The target is the bacterial SsrA-binding protein.

Target sequence: MPNFATNKKALHDYTVIEKFEAGIVLSGPEVKSVKAGQINLKGSYISIDSKSELWLVGAHISSYKPAVSVQTDYQPDRSRKLLLRNKEIDHLRGKSKEKGLTILPISVYTKGSLIKLEIGIVKGKKKQDKRQTIKKREVDREIRRKLKQR

Starting binder: DDDEEEYKEYLEQMLKLIKRQIKELKKLLKKVKKIKNKKKRKKLKKKLKKLLKEAKEVHDYGKKYYKKGDKNTFKKFMKVLGDIEEIKVEVAQ

Every structure and effect described here is a model's prediction, untested by experiment.

## Design 1: Y7->D

Q: Binder Y7, in helix 1, hydrogen-bonds to target S113 and rests against L114. How does Y7->D compare with the starting sequence in affinity?

A: It is predicted to fall short, and no reliable binding arrangement emerges. A small, charged aspartate probably cannot replace a ring against leucine.

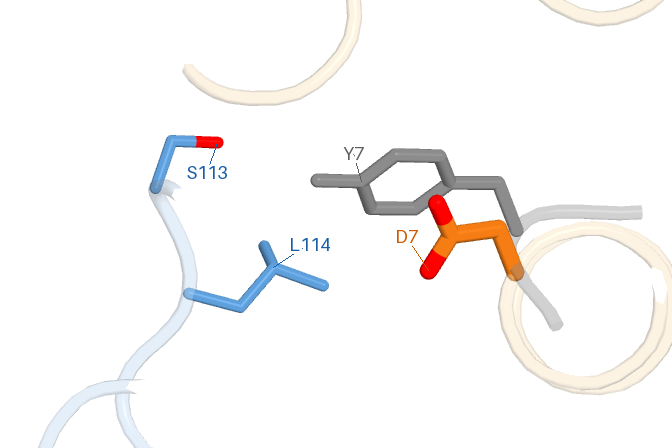
Y7->D near S113 and L114, with the old side chain gray, the new one orange and target residues blue. Dashes in these pictures mark polar contacts in a single prediction; the discussion ignores those that don't recur across predictions.

## Design 2: L17->F

Q: Binder L17, also in helix 1, lies against target K81. Would L17->F compromise the hold?

A: Unlikely; the predicted hold tightens. Phenylalanine keeps K81 and reaches target E53 and W55, probably covering more of this strand surface. The design becomes the parent sequence, the best so far, on which further substitutions are made.

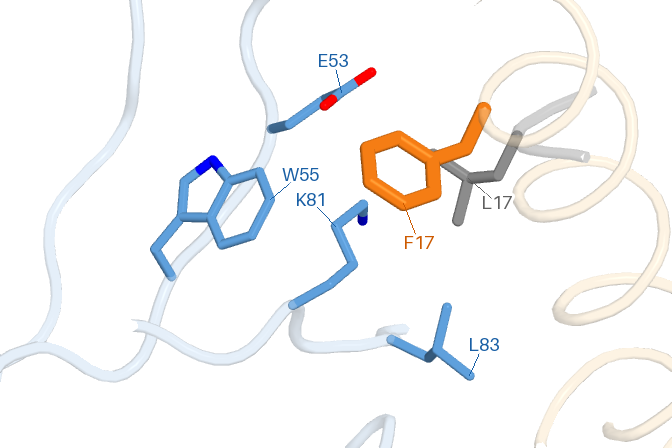
L17->F with target E53, W55, K81 and L83.

## Design 3: Y10->W

Q: In helix 1, binder Y10 contacts target G23, L83 and L84, hydrogen-bonding to K116 and the G23 backbone. Is binding lost with Y10->W?

A: Yes, predicted binding declines. Tryptophan touches these residues and target A22, but the hydrogen bonds vanish, suggesting that bulk cannot replace the hydroxyl.

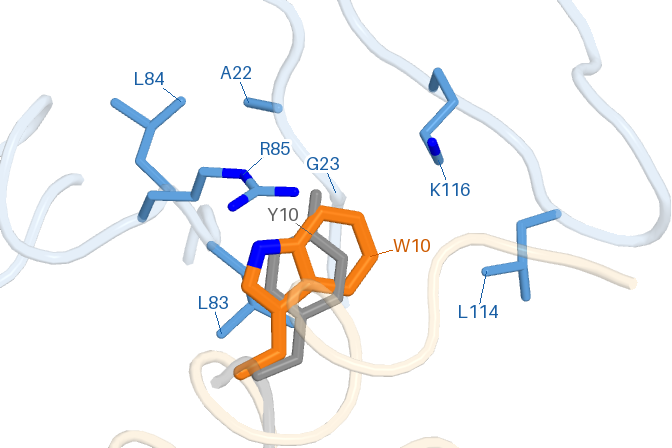
Y10->W with target G23, L83, L84 and K116.

## Design 4: E86->Y

Q: Binder E86, in helix 3, hydrogen-bonds to target S27 and touches Y74 and R78, close to the similarly charged E30. Verdict on E86->Y?

A: Detrimental, the model says. Tyrosine retains only target Y74; the ring may fit this polar site poorly.

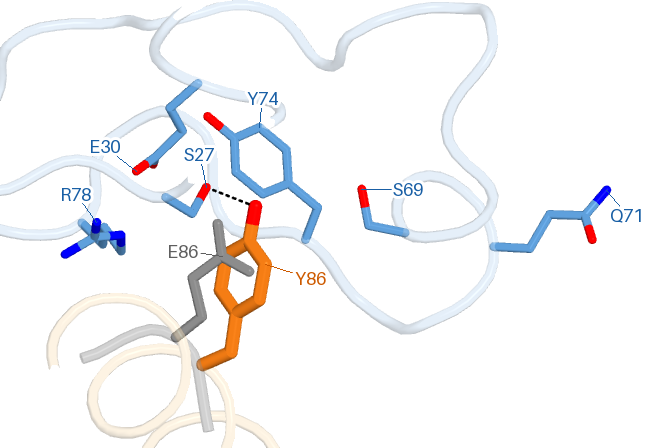
E86->Y with target S27, Y74 and R78.

## Design 5: K16->R

Q: Binder K16, in helix 1, has no lasting contact with the target. How does K16->R compare with the parent sequence?

A: The predicted affinities match closely. Arginine keeps the charge and only grazes target N86, so the substitution is left behind.

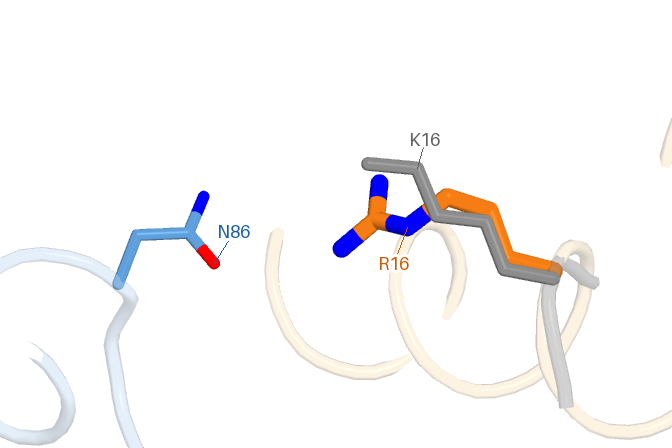
K16->R beside target N86.

## Design 6: E85->R

Q: In helix 3, binder E85 touches target V25, forms a salt bridge with R78 and hydrogen-bonds to the K81 backbone. Would E85->R compromise the hold?

A: Yes, it likely would. Arginine still meets target R78, but presumably with repulsion in place of attraction.

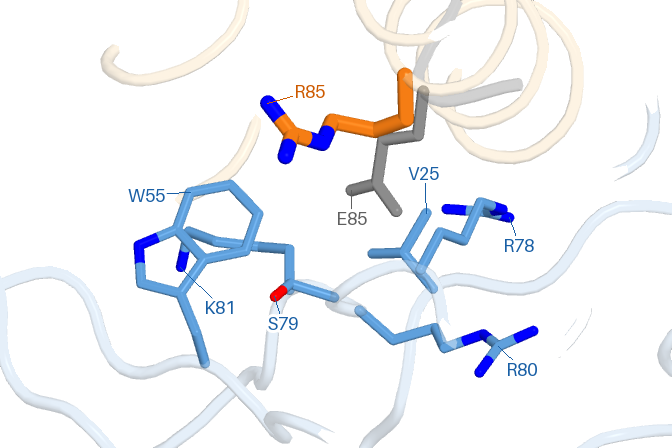
E85->R with target V25, R78 and K81.

## Design 7: D3->N

Q: Binder D3, early in helix 1, forms a salt bridge with target R85. Is binding lost with D3->N?

A: No, it is predicted to be preserved. Asparagine makes no lasting contact, so the bridge seems dispensable. The parent sequence stands.

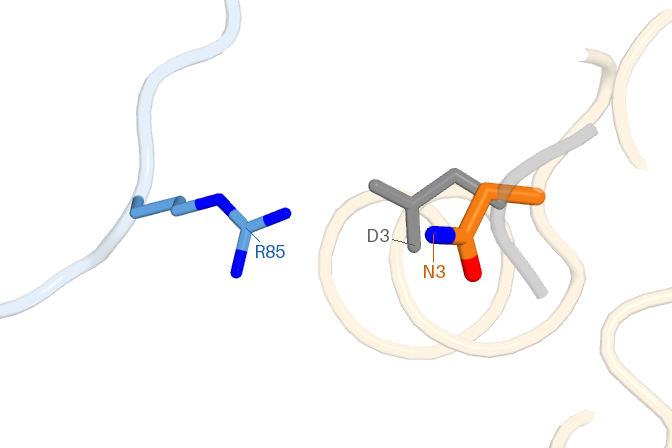
D3->N near target R85.

## Design 8: E86->R

Q: Return to binder E86, against target S27, Y74 and R78. Verdict on E86->R?

A: Strongly detrimental in the prediction. Arginine merely brushes target V70 and R78, and binder E85 loses its salt bridge. Positive charge near target R78 may outweigh any attraction to E30.

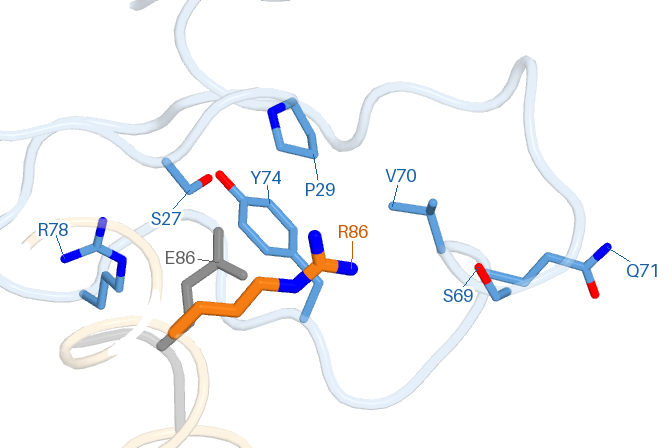
E86->R with target S27, V70 and R78.

## Design 9: R20->Y

Q: Binder R20, in helix 1, touches the positive K51 of the target and pairs with its E53. How does R20->Y compare with the parent sequence?

A: Its computed affinity is lower. Tyrosine keeps the K51 contact but forfeits the salt bridge, which apparently matters more than relieving repulsion.

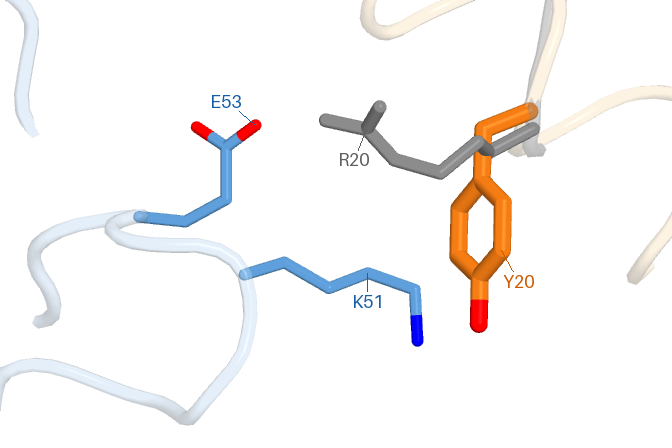
R20->Y with target K51 and E53.

## Design 10: E86->Q

Q: Binder E86 carries a negative charge and hydrogen-bonds to target S27. Would E86->Q compromise the hold?

A: Unlikely; the modelled hold stays about the same. Glutamine bonds to the backbone of target D73 instead, suggesting that a polar side chain of similar shape suffices. The parent sequence keeps glutamate.

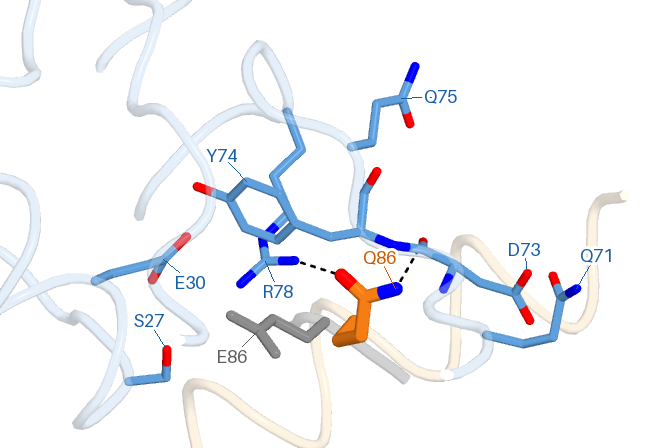
E86->Q with target S27 and D73.

## Design 11: L81->A

Q: Binder L81, in helix 3, only skims target V25. Is binding lost with L81->A?

A: No, a gain is predicted. Alanine also skims V25, but binder M14 now reaches that residue, binder Q13 bonds to target N86, and binder K79 meets target G28. Binder E85 loses its salt bridge and F17 its contact with target E53. Removing bulk may let the helices settle differently. This becomes the parent sequence.

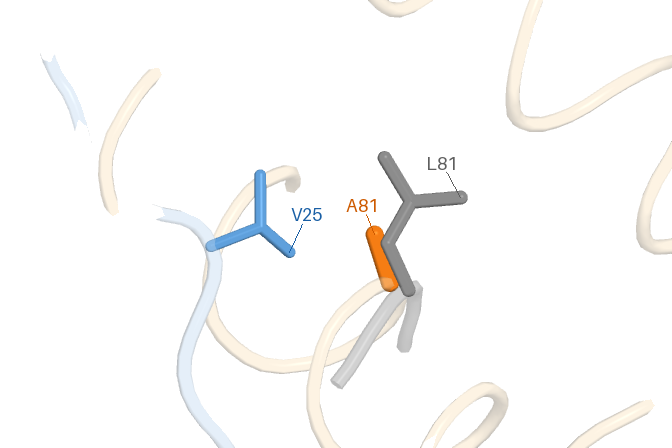
L81->A beside target V25.

## Design 12: G82->K

Q: Binder G82, in helix 3, lightly touches target V25, L26, S27 and R78. Verdict on G82->K?

A: Severely detrimental by prediction, with no dependable placement of the binder. There is probably no room for a long, charged side chain against this loop.

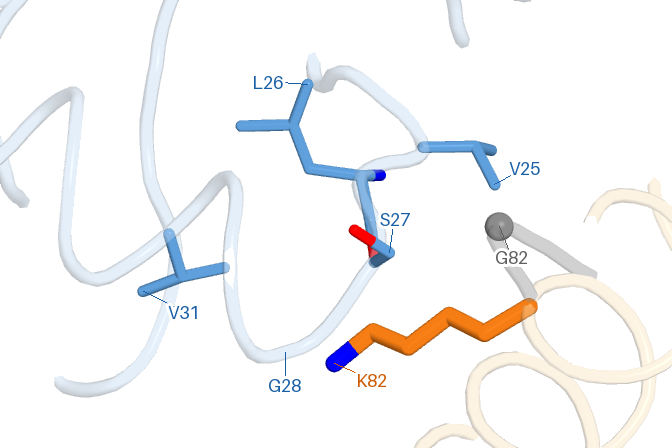
G82->K with target V25, L26 and S27.

## Design 13: E86->L

Q: Binder E86 now hydrogen-bonds to target S27 and Q71 and leans on Y74. How does E86->L compare with the parent sequence?

A: It is expected to bind less well. Leucine touches S27 and Y74 but cannot form either hydrogen bond, a plausible cost in polar surroundings.

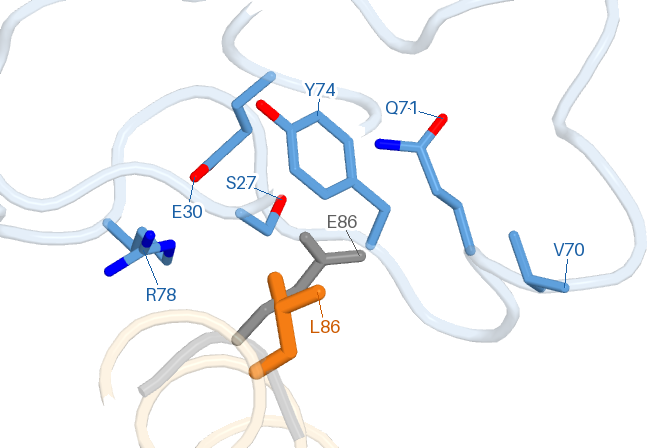
E86->L with target S27, Q71 and Y74.

## Design 14: E86->K

Q: Besides bonding to target S27 and Q71, binder E86 sits near the negative E30. Would E86->K compromise the hold?

A: Yes, the predicted hold weakens sharply. Lysine just grazes target P29 and forms no bridge to E30. As with arginine, a long, positive side chain seems unsuited here.

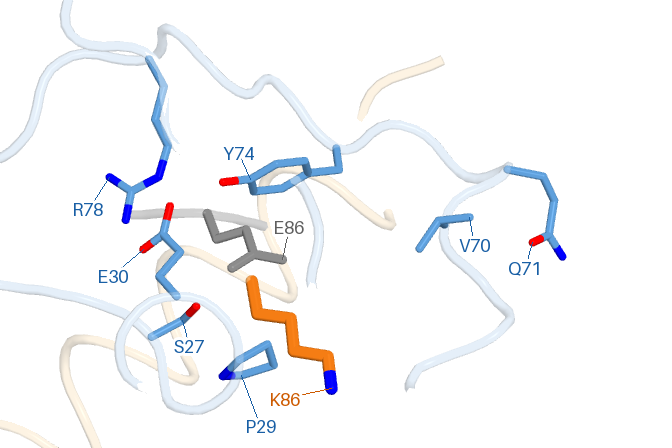
E86->K with target S27, P29, E30 and Q71.

## Design 15: K47->Y

Q: Binder K47, in helix 2, touches target V70 and hydrogen-bonds to its backbone. Is binding lost with K47->Y?

A: No, modelled binding improves. Tyrosine gives up the hydrogen bond but stays against V70. A ring may cover valine better, though the contacts alone do not explain the gain. This becomes the parent sequence.

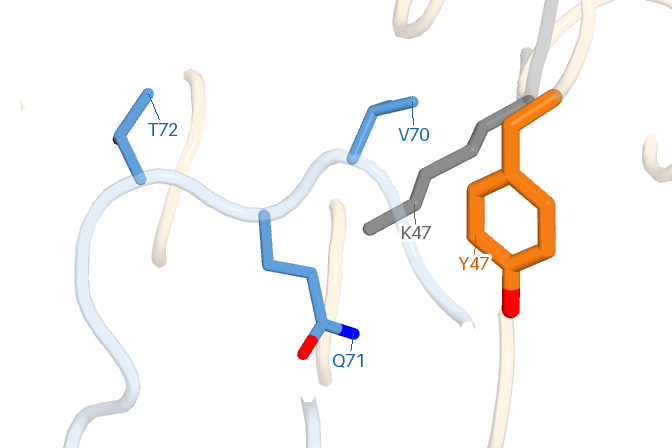
K47->Y beside target V70.

## Design 16: E86->H

Q: Binder E86 still bonds to target S27 and Q71 and touches Y74. Verdict on E86->H?

A: Predicted to be detrimental. Histidine touches the same residues and keeps the S27 bond, but loses the one to Q71. Its rigid ring may adapt less well than glutamate or glutamine.

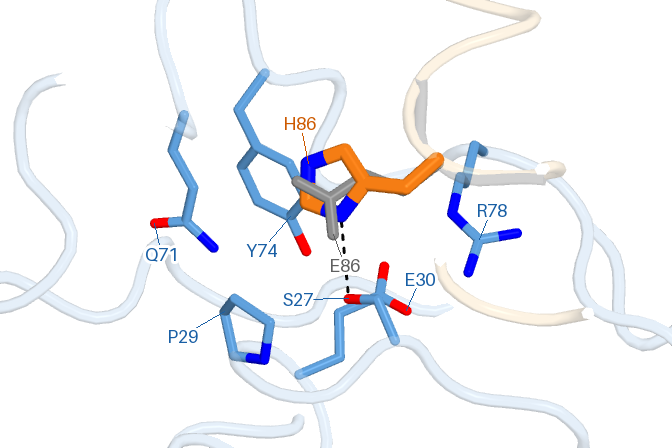
E86->H with target S27, Q71 and Y74.

## What the predictions favor

The best design carries L17->F + L81->A + K47->Y and is predicted to bind far better than the starting sequence, with a confidently modelled interface.

Final binder: DDDEEEYKEYLEQMLKFIKRQIKELKKLLKKVKKIKNKKKRKKLKKYLKKLLKEAKEVHDYGKKYYKKGDKNTFKKFMKVAGDIEEIKVEVAQ

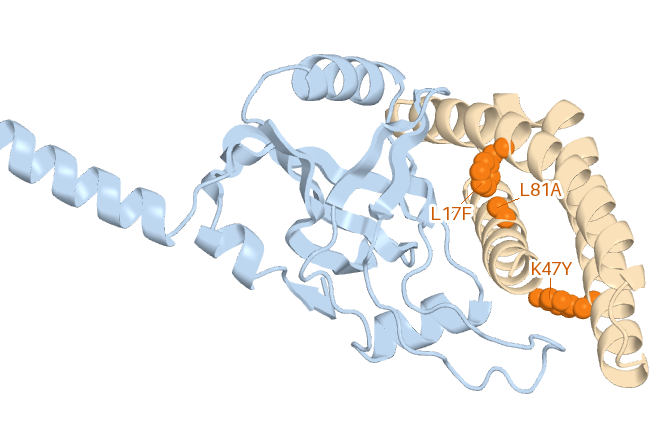
The final complex, with the target pale blue, the binder pale orange and the substituted side chains as orange spheres.

The predictions favor aromatic binder residues along helices 1 and 2: Y7 against target L114, Y10 against L83 and L84, F17 against W55 and K81, and Y47 against V70. Binder M14, F74 and M78, never varied, add nonpolar contacts around target L83. Binder R20 supplies a useful positive partner for target E53, whereas positions 3 and 16 tolerate conservative changes.

In helix 3, the models prefer small residues near target V25, alanine at binder position 81 and glycine at 82. Position 86 suits glutamate, with glutamine comparable, while rings and leucine do worse. Avoid aspartate at 7, tryptophan at 10, tyrosine at 20 and arginine at 85, and above all lysine at 82 or either lysine or arginine at 86.